Substitutions in a minibinder against a TfoX N-terminal domain-containing protein

The starting design is a helical minibinder of 68 residues that sits against the target mainly through its second and third helices.

Target, a TfoX N-terminal domain-containing protein or one domain of it: MTPEQTSLVERVRSLIADEPLVREVSMFGGRSVMVNEKMIVSALKNGGLLVRVDAGRHDELLERPGAVQAEMGPGRDMGPGWIEVSAEAISDDERLSSWIGIAMDHNRTVTGGLAHTPGTGSARLRDKPGS

Starting design: DFNIYIKILLRILISLFKRGWISYDTAKRYYKRIEDVQEAADDGDDDPVGLAIMALFDELDDLIEANQ

Co-folded model of the target and the binder:
Amino acid sequence: MTPEQTSLVERVRSLIADEPLVREVSMFGGRSVMVNEKMIVSALKNGGLLVRVDAGRHDELLERPGAVQAEMGPGRDMGPGWIEVSAEAISDDERLSSWIGIAMDHNRTVTGGLAHTPGTGSARLRDKPGS
Amino acid sequence: DFNIYIKILLRILISLFKRGWISYDTAKRYYKRIEDVQEAADDGDDDPVGLAIMALFDELDDLIEANQ
């Protein structure tokens, strides 16, 4: 990992220390953080953060400073719900904490806040936003 | 080797569609994203390709959970 990634991972680790079933995976040049077996964020080589958010909030969250559509290269976006946040935008602990909270809100919605995978299909999934 | 993961993603996507768990339009959007992953992998962009594969597995798992 780059020094920027190492520092960012330590900051994230502190913010989620009380969450259940935290795992970290170093793959593909990033350090991904899992809570309840679902990815919440990844620390990128450039010092930025890949953030998993609710798809319904994607356009809203893109208006935040330093937030861009996550991409695999020009013209190849990763779809709604995946946002890259610049290292500058998260150099402030308050802003990093805000993004982690947003990622954790999504995580709790899809996992029910527990590590057990069966029965996480909650009533929220029945409030289908439309086809 | 990303080819194994790409093949698994396609098999899951086809299964979701054949079960009627996702619409044709949804299947089309995911197929396009998986094609983009394959093209990026062919271009040698390993880091973003791997993250995109993990993201797609995470999303397809959400779709499975929504239909149980």
């Amino acid at each position: 990992m780059t020094p920027e990634q190492t520092s960012l991972v330590e900051r994230v680790r502190s913010l989620i220390a009380d969450e259940p079933l935290v795992r970290e995976v170093s793959m593909f040049g990033g350090r991904s953080v899992m809570v309840n077996e679902k990815m919440i964020v990844s620390a990128l080589k450039n010092g930025g953060l890949l953030v998993r958010v609710d798809a319904g909030r994607h356009d809203e969250l893109l208006e935040r400073p330093g937030a861009v559509q996550a991409e695999m290269g020009p013209g190849r976006d990763m779809g709604p719900g995946w946002i890259e946040v610049s290292a500058e935008a998260i150099s402030d602990d308050e802003r990093l904490s805000s993004w982690i909270g947003i990622a954790m809100d999504h995580n709790r919605t899809v996992t029910g806040g527990l590590a057990h995978t069966p029965g996480t299909g909650s009533a929220r999934l029945r409030d289908k936003p439309g086809s | 080797d990303f080819n194994i993961y790409i093949k698994i993603l396609l098999r899951i996507l086809i299964s979701l569609f054949k079960r009627g768990w996702i619409s044709y339009d949804t299947a089309k959007r995911y197929y396009k994203r998986i094609e983009d992953v394959q093209e990026a992998a062919d271009d040698g962009d390993d880091d973003p390709v791997g993250l995109a594969i993990m993201a797609l597995f995470d999303e397809l798992d959400d779709l499975i959970e929504a239909n149980q």

The binder's helix 2 follows a target loop containing M72, R76 and M78. Helix 3 lies across target F28, L50 and W82 and ends in acidic residues that pair with target K38 and R52. All structures and outcomes here are computer predictions, not measurements. Each trial alters the running best, initially the starting design.

1. What happens with R33V in helix 2? Prediction: The variant is a poorer predicted binder. The arginine hydrogen-bonds to the backbone of target M78, whereas valine has no side-chain donor and only grazes target M72. Losing that bond is a likely cause, and binder D47 also stops packing on target F28.

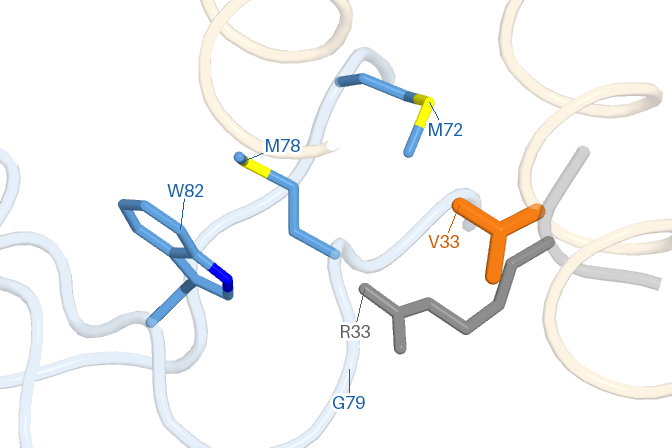
R33V near target M72, M78, G79 and W82, with the old side chain in gray, the new one in orange and target residues in blue. Throughout, dashed lines are the polar contacts of just the one model drawn; some don't hold up in repeat predictions, and the text doesn't count them.

2. How does V37A, also in helix 2, fare? Prediction: It is predicted to stabilize the complex and joins the running best. Valine rests against target M72, which alanine hardly reaches. Reduced contact does not itself explain a gain, but alanine favors helices and may leave the target loop more room.

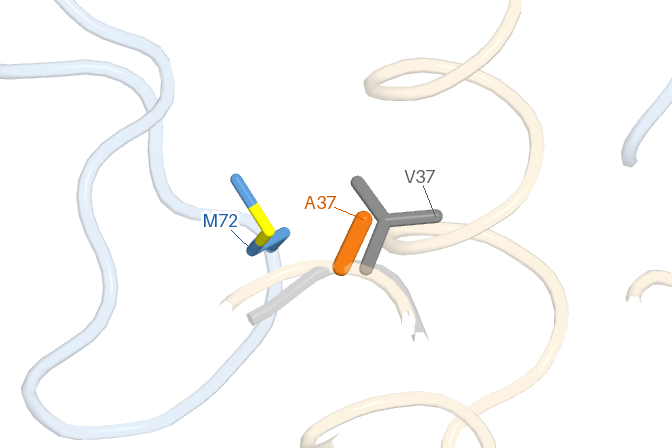
V37A beside target M72.

3. What does E59M do in helix 3? Prediction: It gives a much poorer predicted binder, with no reliable placement on the target. Glutamate accepts a hydrogen bond from target W82, and methionine is a weak substitute for a carboxylate in that role.

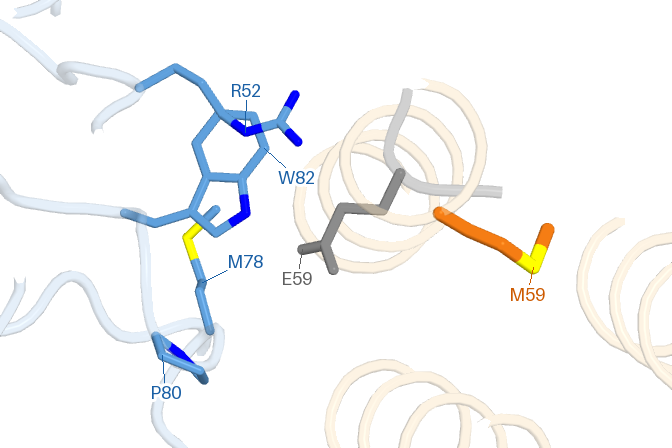
E59M, laid onto the earlier design's pose, with target R52, M78, P80 and W82.

4. What follows from V49I in helix 3? Prediction: The substitution is predicted to destabilize the complex. Both side chains only brush target M72. Binder D47 gains packing on target K45 and binder D58 a hydrogen bond to the backbone of target M39, so the contacts leave the decline unexplained.

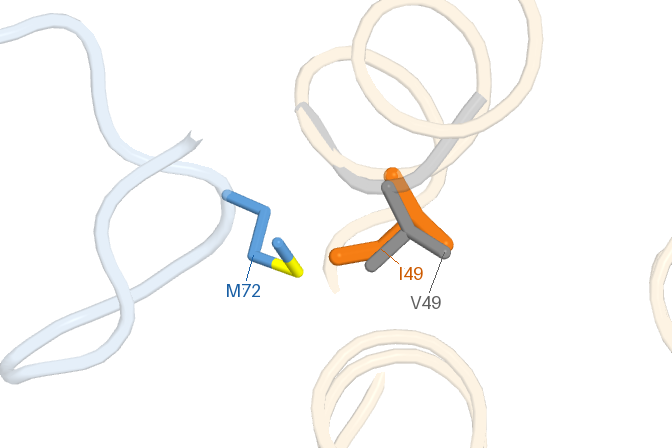
V49I near target M72.

5. How does R33I compare with the running best? Prediction: This is a far poorer predicted binder, and its position on the target is uncertain. Like valine, isoleucine cannot replace arginine's hydrogen bond to the backbone of target M78, which suggests that a greasy side chain is no substitute for a long donor.

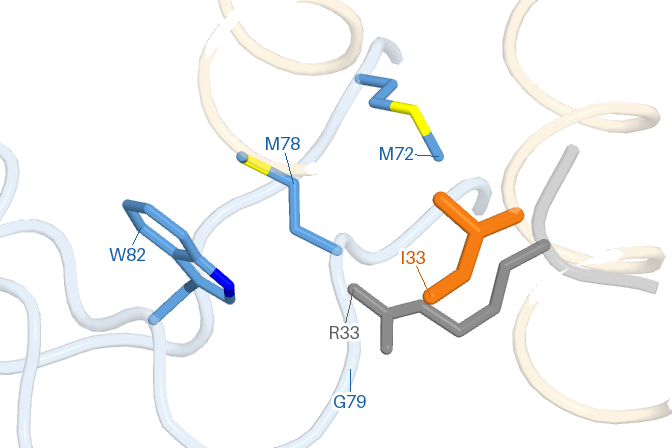
R33I with target M72, M78, G79 and W82.

6. What if G50L and M54V are combined in helix 3? Prediction: The pair is predicted to destabilize the complex severely, leaving no dependable pose. Binder G50 lies just within reach of target F28, and binder M54 packs against target M27 and M39. Leucine may crowd the first site and valine underfill the second, but their effects cannot be separated.

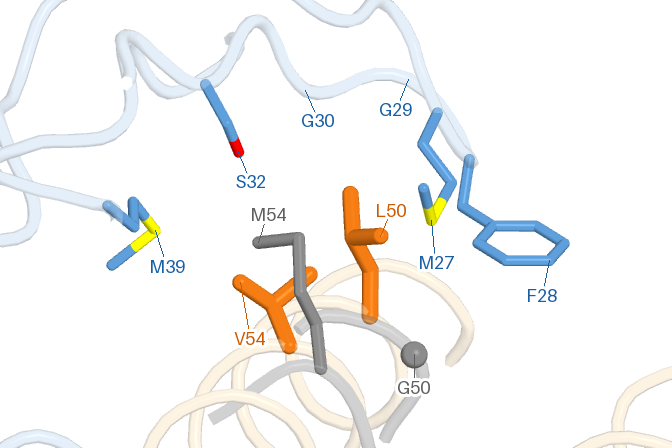
G50L and M54V near target M27, F28, G29 and M39.

7. What is the effect of D58Q in helix 3? Prediction: A better predicted binder results, and Q58 is carried forward. Aspartate forms salt bridges with target K38 and R52 and a backbone hydrogen bond with K38. Glutamine instead hydrogen-bonds to the backbone of target M39, while binder E65 gains a salt bridge to target K38. A longer, neutral amide may suit this spot because nearby binder acids already supply the charge.

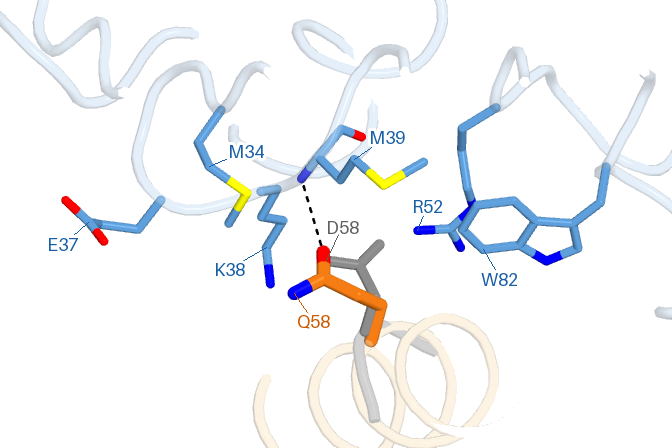
D58Q among target K38, M39, R52 and W82.

8. What about D43E in helix 2? Prediction: Predicted binding is essentially unchanged, and the running best keeps D43. Either acid forms a salt bridge with target R76, whose flexible side chain can probably accommodate both lengths.

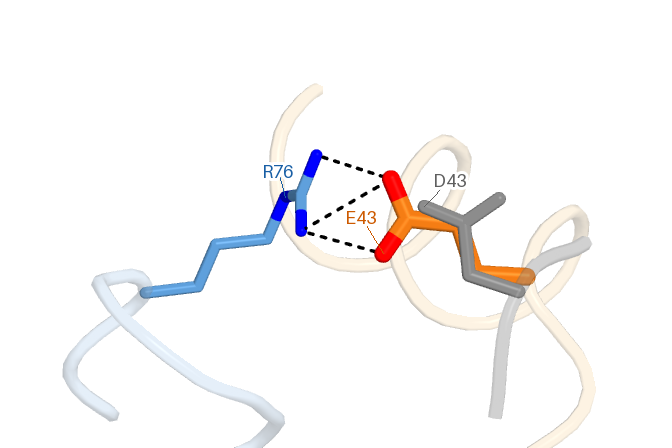
D43E beside target R76.

9. How do D47T and Q58I fare together in helix 3? Prediction: They make a much poorer predicted binder, with a shifted pose. Binder D47 packs on target F28 and pairs with target K45, whereas threonine holds no lasting contact. Isoleucine packs on target M39 and W82 but gives up glutamine's hydrogen bond to the M39 backbone. Either polar loss could be responsible.

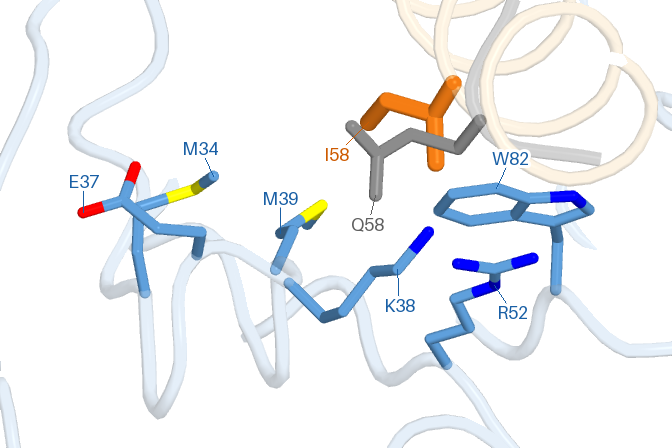
Q58I among target K38, M39, R52 and W82.

10. What comes of F2I in helix 1 with D47W in helix 3? Prediction: Together they are predicted to destabilize the complex. Isoleucine keeps phenylalanine's packing on target F28. Tryptophan lies against target F28, G29, L44 and K45 and hydrogen-bonds to the backbone of the first two, but forfeits the K45 salt bridge. The wider contact may not repay the lost charge, although F2I could also contribute.

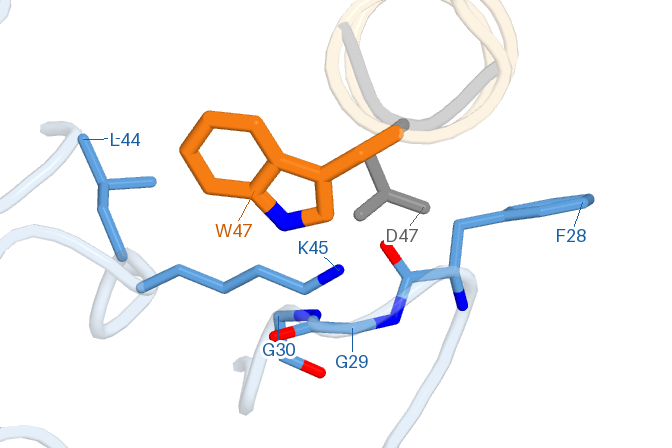
D47W with target F28, G29, L44 and K45.

11. What if R33M in helix 2 accompanies M54W in helix 3? Prediction: The variant is a far poorer predicted binder, and it sits differently. Methionine only skims the target loop, losing arginine's hydrogen bond to the M78 backbone and its packing on G79. Tryptophan keeps contact with target M27 and adds target M34. The missing bond echoes the earlier substitutions at binder position 33, though the bulky ring may matter too.

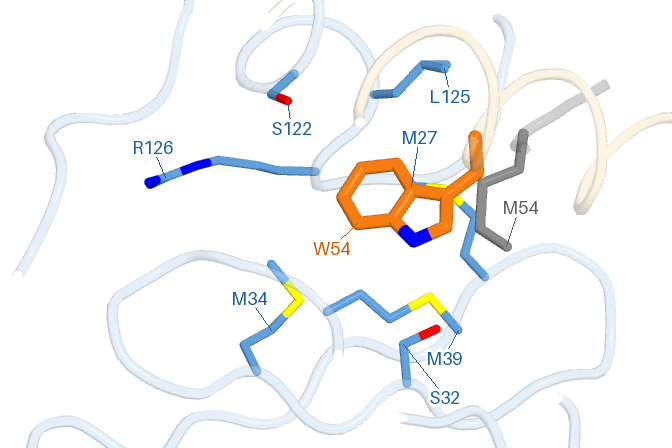
M54W near target M27, S32, M34 and M39.

12. What does E59D do in helix 3? Prediction: It is predicted to destabilize the complex. Aspartate keeps the hydrogen bond to target W82, packs on that ring and adds a salt bridge with target R52, while binder A40 loses touch with target M72. The contacts offer no clear explanation, but glutamate's extra length may let the helix sit more comfortably.

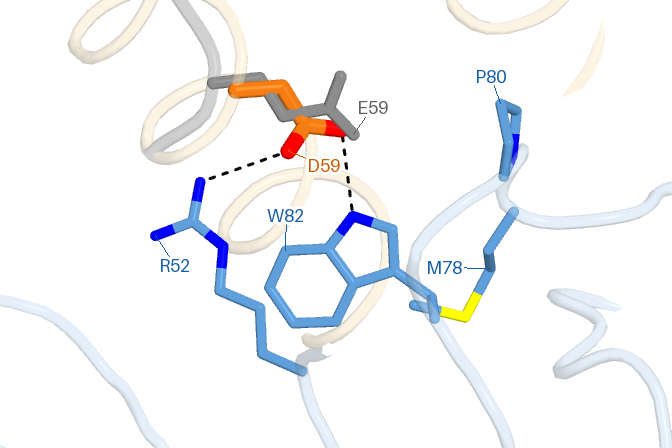
E59D with target R52, M78, P80 and W82.

13. How does A52G in helix 3 turn out? Prediction: It is neither a better nor a poorer predicted binder, so A52 stays. Alanine nestles against target M72 and M78, which glycine scarcely contacts. Binder A37 replaces binder D36 against target M72, hinting that small adjustments compensate for the missing methyl group.

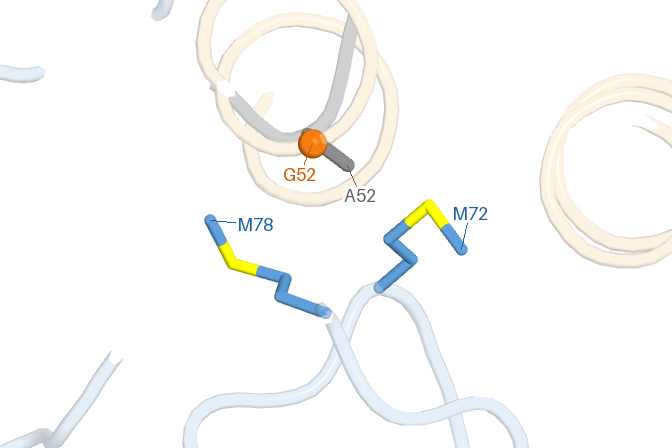
A52G facing target M72 and M78.

14. And A52F at the same position? Prediction: Phenylalanine is predicted to destabilize the complex greatly. It still packs on target M72 and M78, but binder R33 loses contact with target G79, and binder D36 with target M72 and R76. Since glycine is tolerated, the likely trouble is a large ring wedging the target loop away from helix 2.

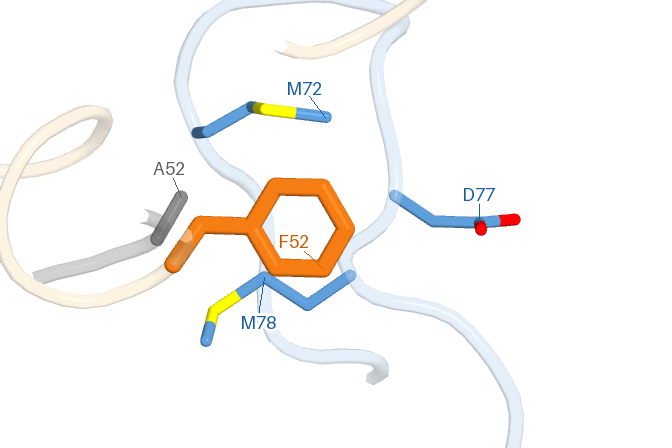
A52F beside target M72, D77 and M78.

15. What happens with G20T in a binder loop? Prediction: The predicted stability of the complex stays about level, and the substitution is not kept. The pose moves, but neither residue holds a persistent contact with the target.

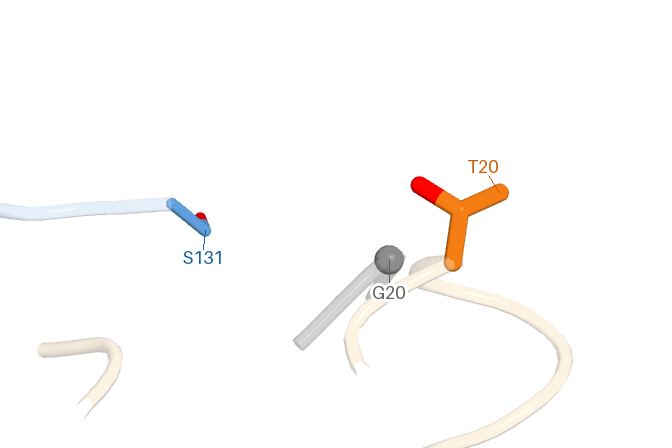
G20T with target S131.

16. What do P48G and A55I do together in helix 3? Prediction: They yield a much poorer predicted binder. Proline packs on target M72, which glycine only grazes. Isoleucine extends alanine's contact with target W82 to target L50 and M78, while binder R33 and D47 lose packing on target G79 and F28, respectively. Added flexibility, crowding or both could be to blame.

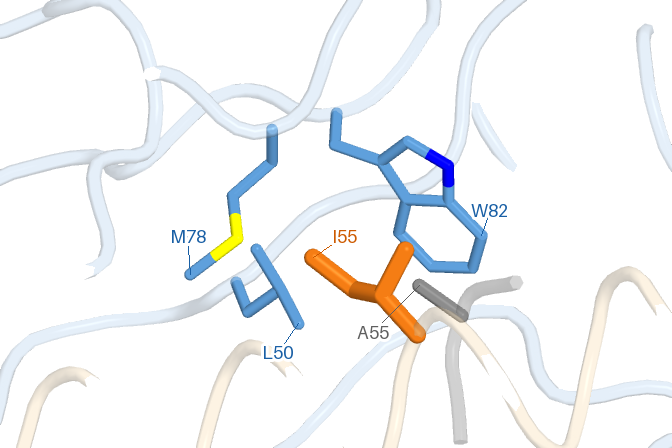
A55I against target L50, M78 and W82.

17. How do E39K in helix 2 and D45Y in the following loop fare? Prediction: The pair is predicted to stabilize the complex, and both enter the running best. Lysine trades glutamate's salt bridge with target R76 for packing against it. Aspartate has no regular target partner, whereas tyrosine lies on target G73 and P74. Aromatic rings often pack well on glycine and proline, a plausible source of the gain, but neither substitution is tested alone.

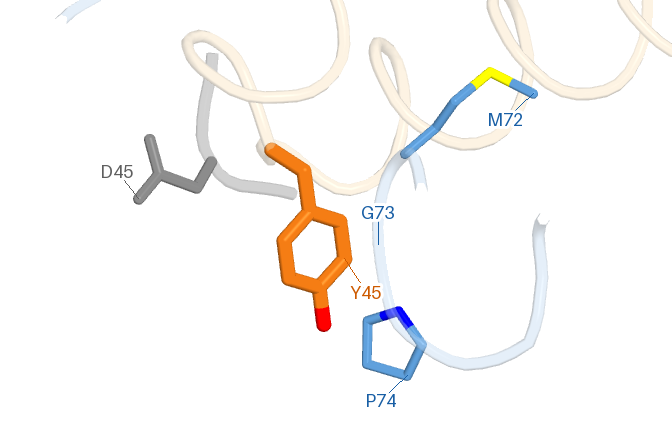
D45Y near target M72, G73 and P74.

18. What about D25E with K28R in helix 2? Prediction: The variant is a comparable predicted binder and is not carried forward. Both substitutions preserve charge, and neither position engages the target steadily before or after.

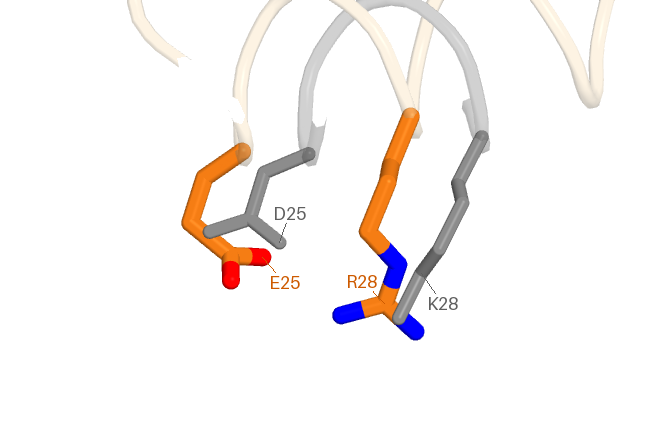
D25E and K28R, with no target residue close enough to be drawn.

19. What is the result of D47N with E59Q in helix 3? Prediction: These amides are predicted to destabilize the complex sharply. Asparagine still packs on target F28 but lacks the salt bridge to target K45. Glutamine packs on target W82 without glutamate's hydrogen bond. Binder R33 also loses its bond to the target M78 backbone. One or both carboxylates therefore seem important.

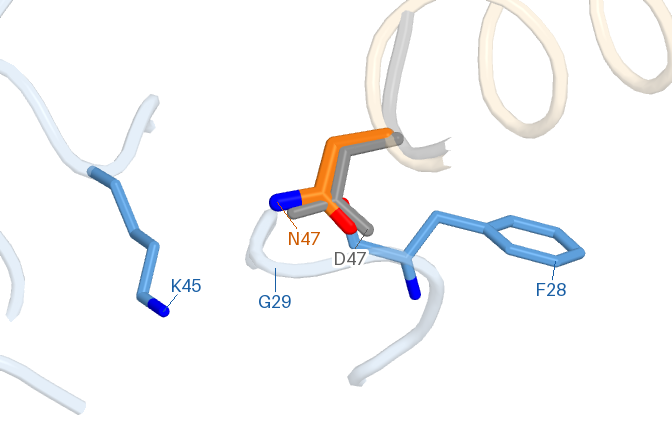
D47N near target F28, G29 and K45.

The overall best design carries V37A, E39K, D45Y and D58Q. It is a far better predicted binder than the starting design, and its interface is modelled with confidence.

Final design: DFNIYIKILLRILISLFKRGWISYDTAKRYYKRIEDAQKAADDGYDDPVGLAIMALFQELDDLIEANQ

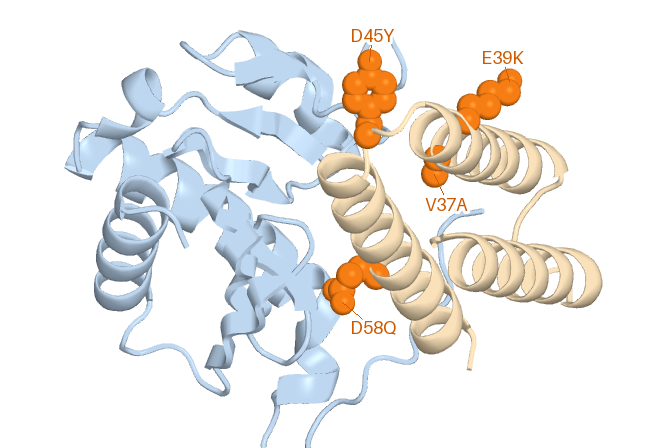
The whole final complex, with the target in pale blue, the binder in pale orange and side chains that differ from the start as orange spheres.

What does this target want from a binder? The predictions favor specific polar anchors: arginine at binder position 33 for the backbone of target M78, glutamine at 58 for the backbone of target M39, and glutamate at 59 for target W82. They also favor aspartate at binder position 47 for target K45, though it is only ever replaced alongside another residue. Either acid serves at binder position 43 opposite target R76, and binder D61, D62 and E65, never varied, pair with target K38, D62 also with R52.

Between these anchors, the predictions favor small side chains at binder positions 37 and 52, facing the target's methionine-bearing loop. Evidence from paired substitutions supports keeping binder P48, G50, M54 and A55, and adding Y45 over target G73 and P74 together with K39. The changes to avoid are hydrophobic replacements for the polar anchors and added bulk in the closely packed center, since more contact alone does not make a better predicted binder.